User: The target is a DUF7344 domain-containing protein from Natrinema: MTDQDGAESEDPAPIDSSFTALSDPSRRSLCRYAMRTETERVSSEELVDYVVERAPEPVAADADRQTIALELHHVHLPKLANAGLIEYDRQNDVVHVDRATIADRLERARDTISDLQDA

The starting design is a 92-residue minibinder: MRRRRREDDELAEFLIEIFKVLKKLFKRLKKKYRNNKLFKKKKREFTDFIDENFGDDDDEYYENFDDDDILSEVIRYMRKQFRVLVKIRRRQ

Predicted complex (target, then binder):
């Protein structure tokens, strides 16, 4: 078992999936967006715009934007969805976001870890 | 808690809470499991990381959690520590 590159661990855990999803800066930015937005449905194109706008280097080339979009569709949205932080409707290219869903997942992680104390 | 102006970074607030819970739990288990070989190895890695990035105990969490590179490493260490704690609990 390895925890460096692993998407899978011995422990079945929404907590492990949440740590994996949140270990990447782009996925953290998407969660911040999801926690701040007033809408519950966003297009993946809107999320690409958000990522591009916040990139540490200016994104000027269409090829760089296309790379960001491919990573969003094939890596980031699936990992966030697998952790239960968002819902990704791949067929319609719509992302469902809900602050309460993210907050609940993180509160449960905190509580589960607290329950690991000796009694 | 030190006053931070309108950060609006609720995600960071949750991650700091989780990190503090893990830190407290590890501190408590340090006393109980000081002779456990697995715990000694993982504790040293965690303590070194904390000493290098957080300095004194409380006031630097929010500054460090604003840095994406530091936060990525913090989350990776939290995942590793969580897995150690689960293993220790399973061993009764």
């Amino acid at each position: 078992m390895t925890d460096q590159d692993g998407a899978e661990s011995e422990d079945p855990a929404p907590i492990d999936s949440s740590f994996t999803a949140l270990s990447d800066p782009s996925r953290r930015s998407l969660c911040r967006y999801a926690m701040r937005t007033e809408t519950e449905r966003v297009s993946s194109e809107e999320l690409v715009d958000y990522v591009v706008e916040r990139a540490p280097e200016p994104v000027a080339a269409d090829a760089d934007r296309q790379t960001i979009a491919l990573e969003l569709h094939h890596v980031h949205l699936p990992k966030l969805a697998n952790a239960g932080l968002i819902e990704y409707d791949r067929q319609n290219d719509v992302v469902h976001v809900d602050r309460a869903t993210i907050a609940d997942r993180l509160e449960r992680a905190r509580d589960t870890i607290s329950d690991l104390q000796d009694a | 808690m030190r006053r931070r102006r309108r950060e609006d970074d609720e995600l960071a607030e949750f991650l700091i809470e989780i990190f503090k819970v893990l830190k407290k739990l590890f501190k408590r288990l340090k006393k109980k499991y000081r002779n456990n070989k697995l715990f000694k190895k993982k504790k040293r890695e965690f303590t070194d990381f904390i000493d290098e990035n957080f300095g004194d105990d409380d006031d630097e969490y929010y500054e460090n959690f604003d840095d994406d590179d530091i936060l990525s490493e913090v989350i990776r260490y939290m995942r590793k520590q969580f897995r150690v704690l689960v293993k220790i609990r399973r061993r009764q």

Where do they meet?

Expert: The binder's first and fifth helices cover a hydrophobic patch around target Phe19, Leu22, Ile113 and Leu116, bordered by charged residues including Asp16, Arg28, Arg32 and Arg110. Every structure and outcome here is a model's prediction, untested by experiment. The design to beat, or incumbent, is initially the starting one.

User: What happens with binder changes Ile75→Gly, Arg83→Lys, Arg89→Phe and Arg90→Met?

Expert: Ile75 contacts target Phe19, Leu22, Ser23 and Arg28, and Arg89 hydrogen-bonds to target Leu116's backbone; the other arginines are peripheral. The calculation strongly disfavors this candidate and finds no reliable placement. Glycine may leave a cavity and destabilize the helix.

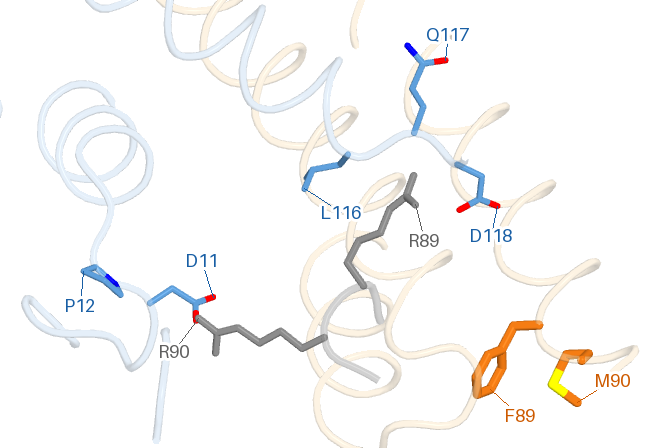
Arg89→Phe and Arg90→Met overlaid on the incumbent near target Pro12 and Leu116, with old side chains gray, new ones orange and target residues blue. Dashes in these pictures mark polar contacts in a single prediction; the description keeps to bonds found in a majority of the models.

User: And Leu71→Tyr, Ser72→Ala and Arg89→Val?

Expert: Leu71 leans on target Arg28, Ser72 hydrogen-bonds to target Arg28 and Ser23's backbone, and Arg89 holds target Leu116. By the model, binding is much less likely. No dependable complex emerges, perhaps because alanine and valine lack hydrogen-bonding side chains.

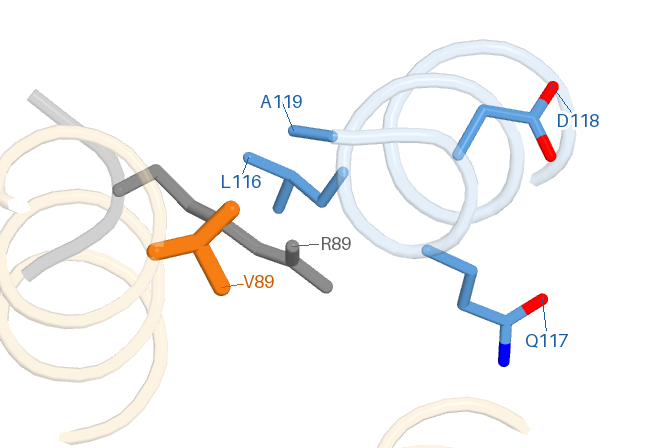
Arg89→Val beside target Leu116 through Ala119.

User: How about Glu10→Pro, Leu25→Ala, Ser72→Thr and Ile75→Val?

Expert: Glu10 pairs with target Arg99, Leu25 touches target Leu116 and Gln117, and Ser72 and Ile75 both reach target Ser23 and Arg28. Predicted binding is about unchanged, so the incumbent stays. The Arg99 salt bridge goes, but Thr72 still bonds to target Arg28 and Val75 covers target Phe19, Leu22 and Ser23, which may suffice.

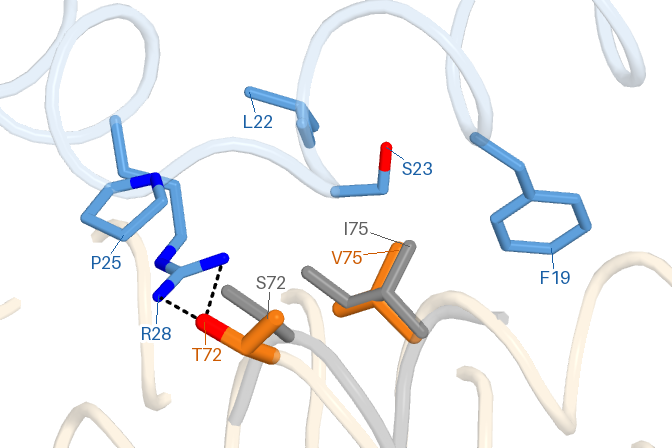
Ile75→Val and Ser72→Thr near target Phe19, Ser23 and Arg28.

User: What of Glu10→Tyr, Leu11→Ile, Leu22→Asp and Lys32→Ser?

Expert: Glu10 pairs with target Arg99, Leu11 nestles among target Leu22, Arg28, Arg32 and Met35, and binder Leu22 meets target Ile113. Lys32 has no lasting partner. A far weaker binder is expected, with no settled position. Burying aspartate against hydrophobic surface is one plausible cost.

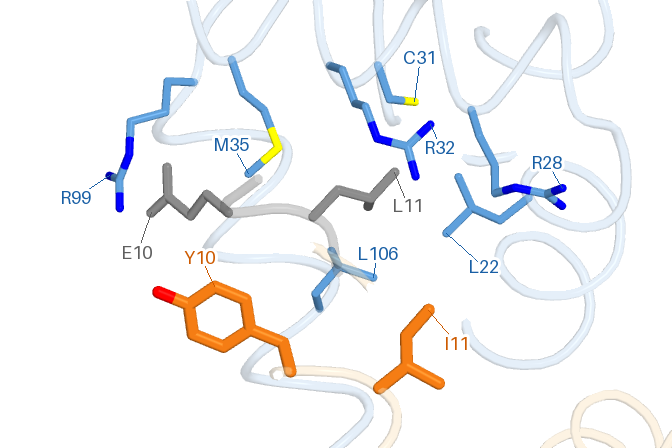
Leu11→Ile and Glu10→Tyr overlaid on the incumbent near target Met35 and Arg99.

User: Suppose the changes are Leu11→Trp, Glu17→Gln, Leu22→Met and Arg83→Tyr?

Expert: Leu11 fills its niche by target Met35, Glu17 pairs with target Arg110, binder Leu22 touches target Ile113, and Arg83 grazes target Asp16. The modelled interface deteriorates sharply, leaving the arrangement uncertain. Tryptophan may overfill the niche, while glutamine gives up the charge pairing.

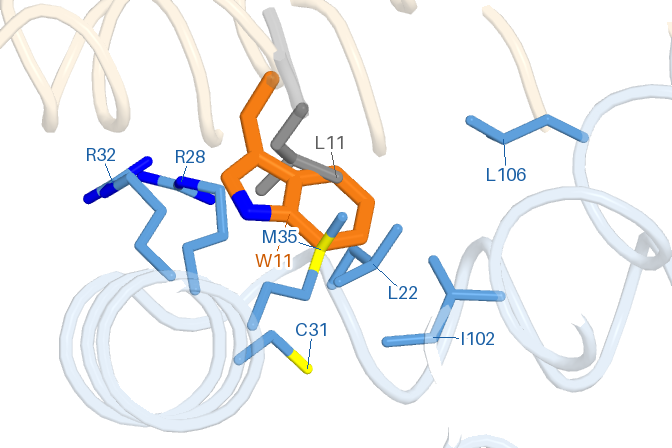
Leu11→Trp among target Leu22, Arg28, Arg32 and Met35.

User: How do Ile18→Val, Leu71→Val, Arg76→Pro and Phe82→His fare?

Expert: Ile18 touches target Phe19 and Arg110, Leu71 meets target Arg28, and Arg76 skims target Ser23. Phe82 sits among target Ile15, Phe19, Ile113 and Leu116. This candidate is predicted to bind much more weakly and lacks a credible fit. Proline may disrupt the helix, and histidine is polar for that pocket.

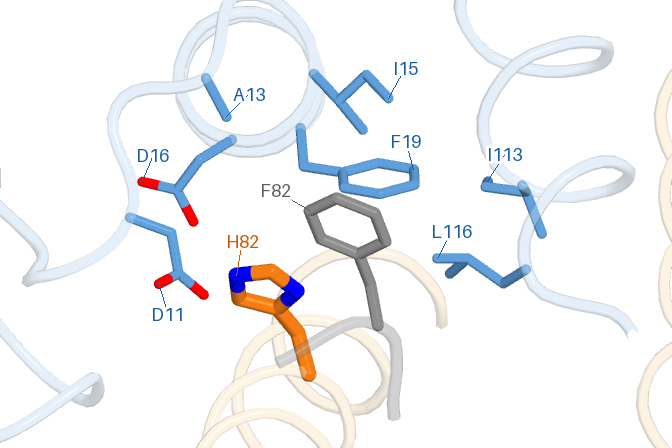
Phe82→His overlaid on the incumbent among target Ile15, Phe19, Ile113 and Leu116.

User: And Leu22→Met, Leu25→Ser and Arg28→Asp?

Expert: These binder residues touch, respectively, target Ile113, Leu116 with Gln117, and Gln117. The calculation has no real preference, and the incumbent remains. Met22 adds contact with target Phe19, while Ser25 and Asp28 only brush the target. Either this edge is forgiving or methionine offsets the losses.

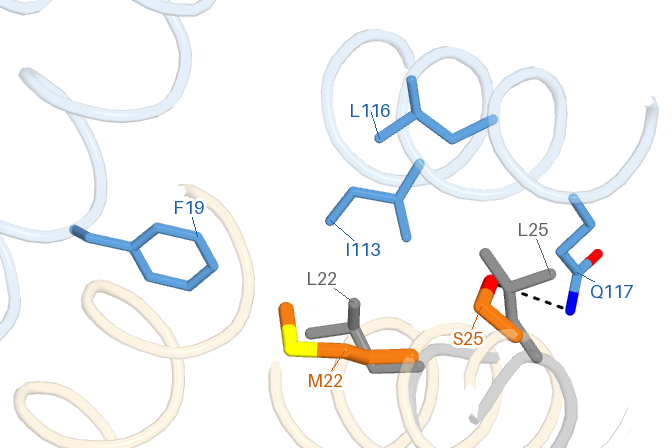
Leu25→Ser and Leu22→Met near target Phe19, Ile113 and Gln117.

User: What about Glu17→Arg, Ile18→Val and Ile75→Tyr?

Expert: Glu17 and Ile18 meet target Arg110, and both isoleucines touch target Phe19. The model finds binding far less likely and cannot place the binder reliably. Arg17 would face a like charge, and tyrosine may be too bulky where isoleucine and valine fit.

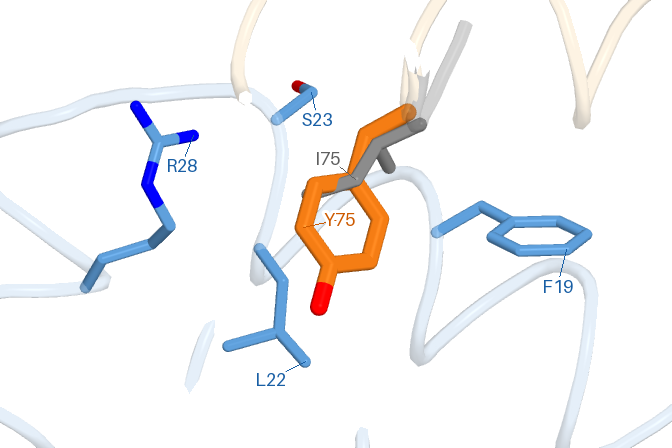
Ile75→Tyr beside target Phe19, Leu22, Ser23 and Arg28.

User: Take Glu10→Pro, Ile18→Val, Val21→Ala and Ser72→Thr.

Expert: Glu10 pairs with target Arg99, Ile18 touches target Phe19 and Arg110, Val21 covers target Ile113 and Ser114, and Ser72 bonds to target Ser23 and Arg28. Weaker binding is predicted. Val18 trades target Arg110 for Ile113, Ala21 loses target Ser114, and Glu17's salt bridge disappears. Pro10 and Thr72 appear in an earlier neutral candidate, so the shrinkage at 18 and 21 is the likelier cause.

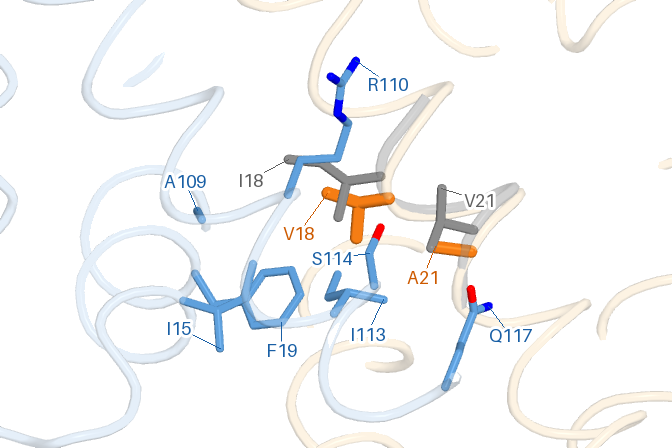
Ile18→Val and Val21→Ala near target Phe19, Arg110 and Ile113.

User: What comes of Val21→Asn, Leu25→Met, Arg79→Val and Arg90→Leu?

Expert: Val21 and Leu25 line the target's last helix, Arg79 touches target Phe19 and pairs with Asp16, and Arg90 skims target Pro12. The calculation heavily disfavors the set, yielding no trustworthy complex. Valine cannot keep the salt bridge, and asparagine may suit target Ile113 poorly.

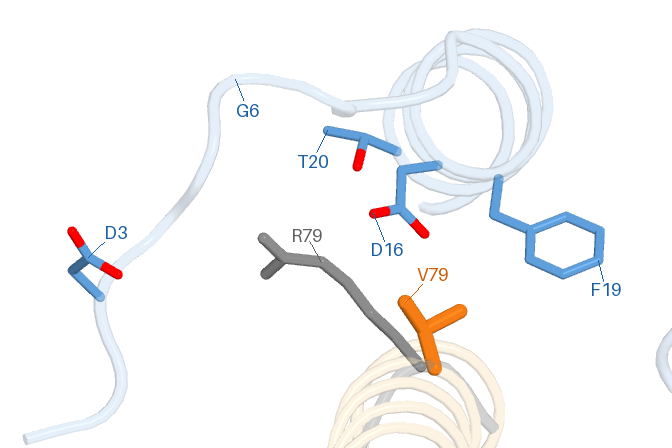
Arg79→Val near target Asp16, Phe19 and Thr20.

User: And Ser72→Arg, Phe82→Leu and Arg90→Lys?

Expert: Ser72 bonds to target Ser23 and Arg28, Phe82 fills the pocket by target Phe19, and Arg90 is marginal. Much weaker binding is expected, with the placement unresolved. Arg72 may repel target Arg28, and leucine may underfill the pocket.

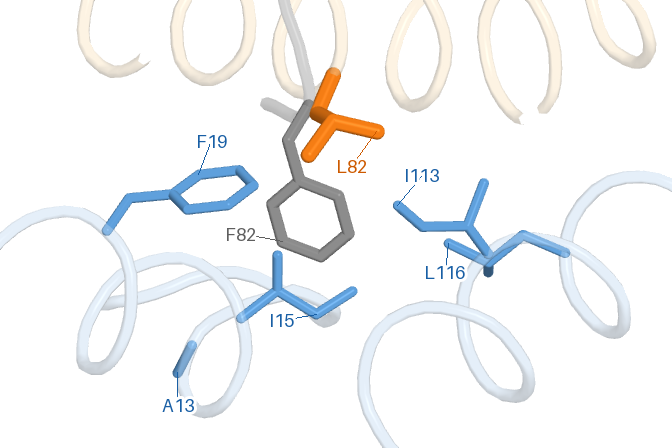
Phe82→Leu among target Ile15, Phe19, Ile113 and Leu116.

User: How about Arg28→Asn, Met78→Tyr, Arg83→His and Arg90→Tyr?

Expert: Binder Arg28 bonds to target Gln117, Met78 rests on target Phe19, and the other two hardly reach the target. The modelled interface deteriorates badly, and no clear arrangement remains. Since position 28 tolerates aspartate, crowding by Tyr78 is a reasonable, unproven suspect.

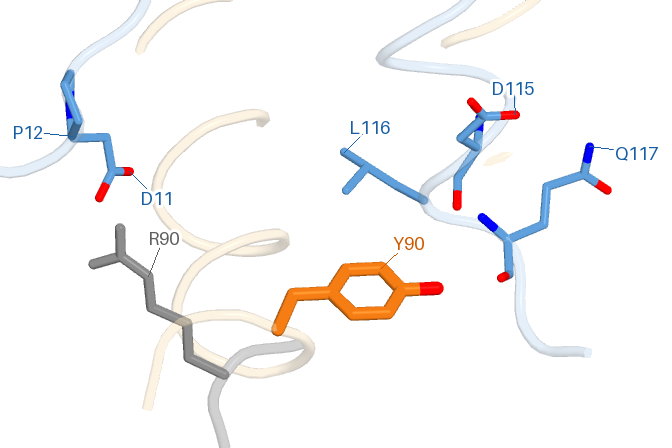
Arg90→Tyr overlaid on the incumbent near target Asp11, Pro12 and Leu116.

User: What of Glu10→Met, Lys32→His, Val86→Lys and Arg89→Lys?

Expert: Glu10 pairs with target Arg99, Lys32 is unengaged, Val86 grazes target Leu116, and Arg89 bonds to that leucine's backbone. This candidate is much less likely to bind, by the model. Without a dependable structure, contacts cannot explain why.

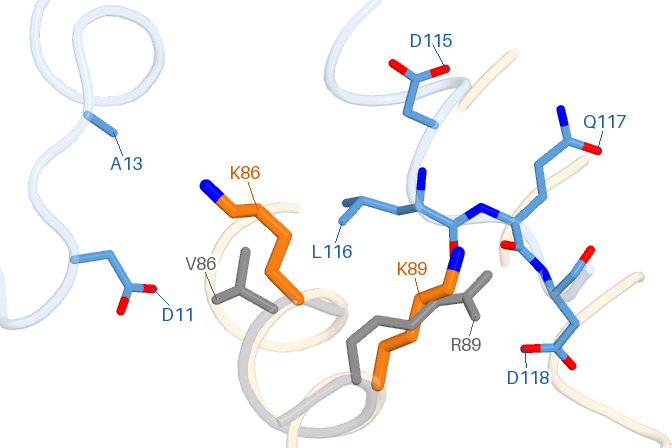
Arg89→Lys and Val86→Lys overlaid on the incumbent near target Asp11, Leu116 and Asp118.

User: And Leu25→Ala, Arg28→Lys and Lys32→Arg?

Expert: Leu25 touches target Leu116 and Gln117, binder Arg28 bonds to target Gln117, and Lys32 lacks a steady partner. The calculation favors this candidate, which becomes the incumbent with all three changes. Ala25 makes little contact, Lys28 lies against target Gln117, and binder Arg32 hydrogen-bonds to target Ala119's backbone. Arginine's reach may secure the target's tail, though no change is isolated.

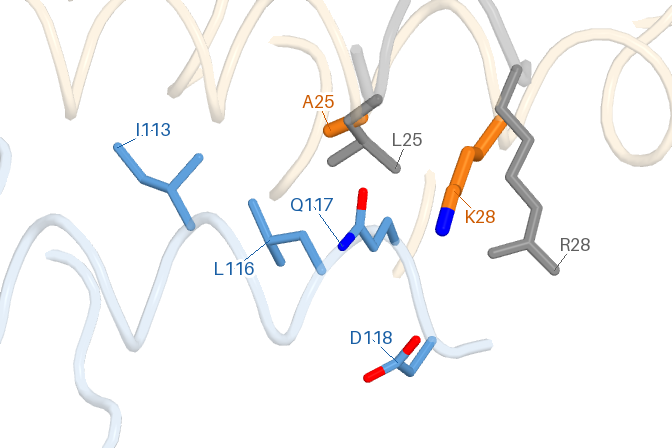
Leu25→Ala and Arg28→Lys near target Leu116, Gln117 and Asp118.

User: From there, what about Glu10→Arg, Leu11→Met, Asp68→Leu and Arg89→Lys?

Expert: Glu10 and Asp68 pair with target Arg99 and Arg28 respectively, Leu11 sits by target Met35, and Arg89 touches target Leu116. Predicted binding is far weaker, with no convincing placement. Removing two acids from a positively charged surface probably contributes.

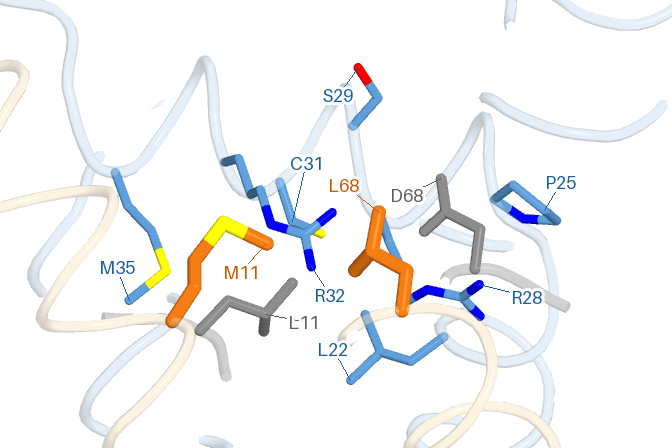
Leu11→Met and Asp68→Leu overlaid on the incumbent near target Pro25, Arg28 and Met35.

User: And Phe14→Glu, Ser72→Thr and Ile75→Val?

Expert: Phe14 spans target Met35, Ala103, Leu106 and Glu107, Ser72 bonds to target Ser23 and Arg28, and Ile75 covers target Phe19, Leu22 and Ser23. The modelled interface deteriorates. Glu14 keeps only target Leu106 and pairs with target Arg110, while Glu17 and Arg79 lose their salt bridges. The other two changes appear in a neutral candidate, so the missing ring is probably responsible.

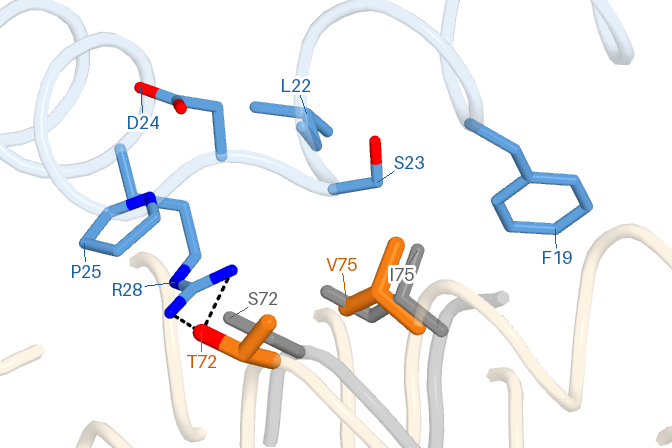
Ile75→Val and Ser72→Thr beside target Leu22, Ser23 and Arg28.

User: How do Asp8→Glu, Arg34→Pro, Asp68→Glu and Ile75→Val fare?

Expert: Asp8 brushes target Arg36, Arg34 has no regular partner, Asp68 engages target Pro25 and Arg28, and Ile75 sits by target Phe19. This candidate is predicted to bind more tightly, and all four changes enter the incumbent. Glu68 leaves target Pro25 but pairs with both target Arg28 and Arg32, while the other positions' contacts hold steady. The longer acid may help, although Asp68 also reaches both arginines in the previous, disfavored candidate.

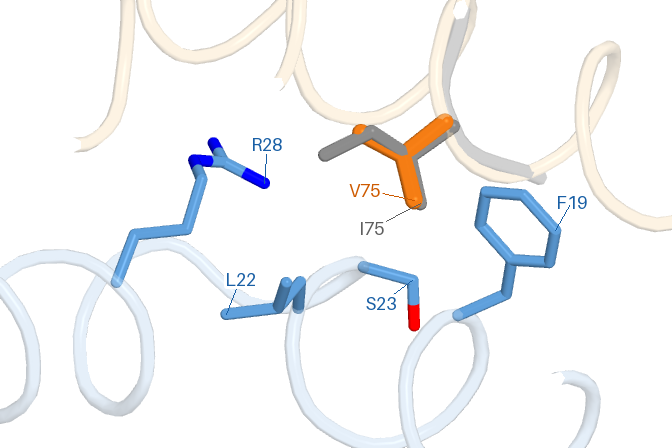
Ile75→Val against target Phe19, Leu22 and Ser23.

User: What about Ile18→Trp, Arg32→Tyr, Ser72→Tyr and Gln92→Asn?

Expert: Ile18 touches target Phe19, Leu106 and Arg110, binder Arg32 bonds to target Ala119, Ser72 bonds to target Ser23 and Arg28, and Gln92 is free. A weaker binder is expected. Trp18 spreads farther, reaching target Leu22, Ala109 and Ile113, but both tyrosines forfeit hydrogen bonds, and Glu17 and Lys28 lose salt bridges to target Arg110 and Asp118. The polar losses seem to outweigh the added packing.

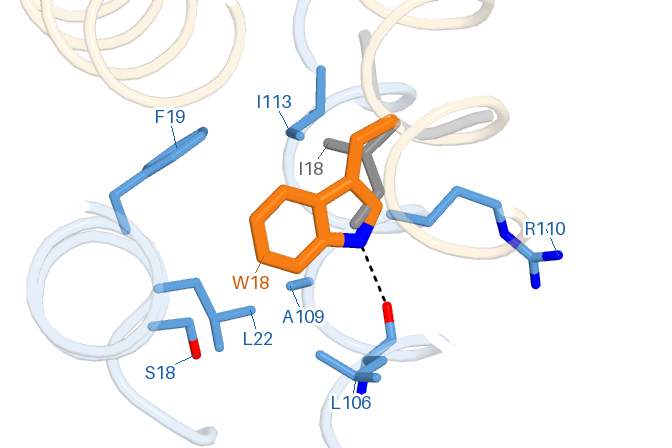
Ile18→Trp among target Phe19, Leu106, Arg110 and Ile113.

User: Which design comes out best?

Expert: It carries Asp8→Glu, Leu25→Ala, Arg28→Lys, Lys32→Arg, Arg34→Pro, Asp68→Glu and Ile75→Val, and the calculation favors it greatly over the start, with a confidently modelled interface.

Its sequence is: MRRRRREEDELAEFLIEIFKVLKKAFKKLKKRYPNNKLFKKKKREFTDFIDENFGDDDDEYYENFDDEDILSEVVRYMRKQFRVLVKIRRRQ

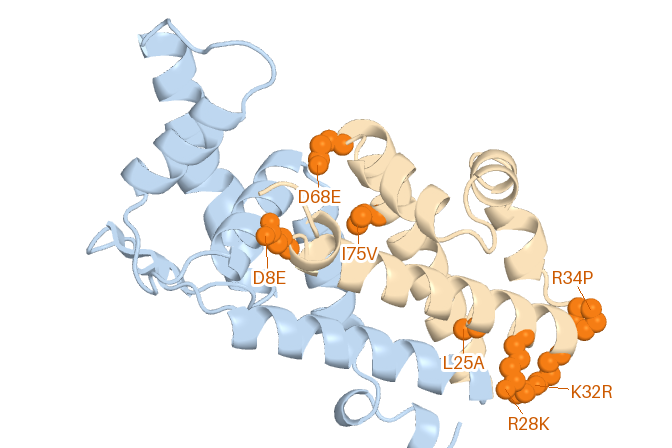
The final complex, with the target pale blue, the binder pale orange and side chains differing from the start as orange spheres.

User: So what does this target want?

Expert: The predictions favor a closely fitted hydrophobic core: binder Leu11 and Phe14 toward the target's Leu22 and Leu106, and binder Ile18, Val21, Met78 and Phe82 over target Phe19 and Ile113. Position 75 accepts valine or isoleucine, while 25 can be small.

Around that core, they favor binder acids at 9, 10, 17 and 68 facing target arginines, Arg79 facing target Asp16, and a small hydroxyl at 72. Binder Lys28, Arg32 and Arg89 hold the target's tail.

Changes come in groups, so individual blame is tentative, but the predictions argue against polar or much bulkier core residues, losing the rings at 14 and 82, glycine or proline within the fifth helix, and positive charges facing the target's arginines.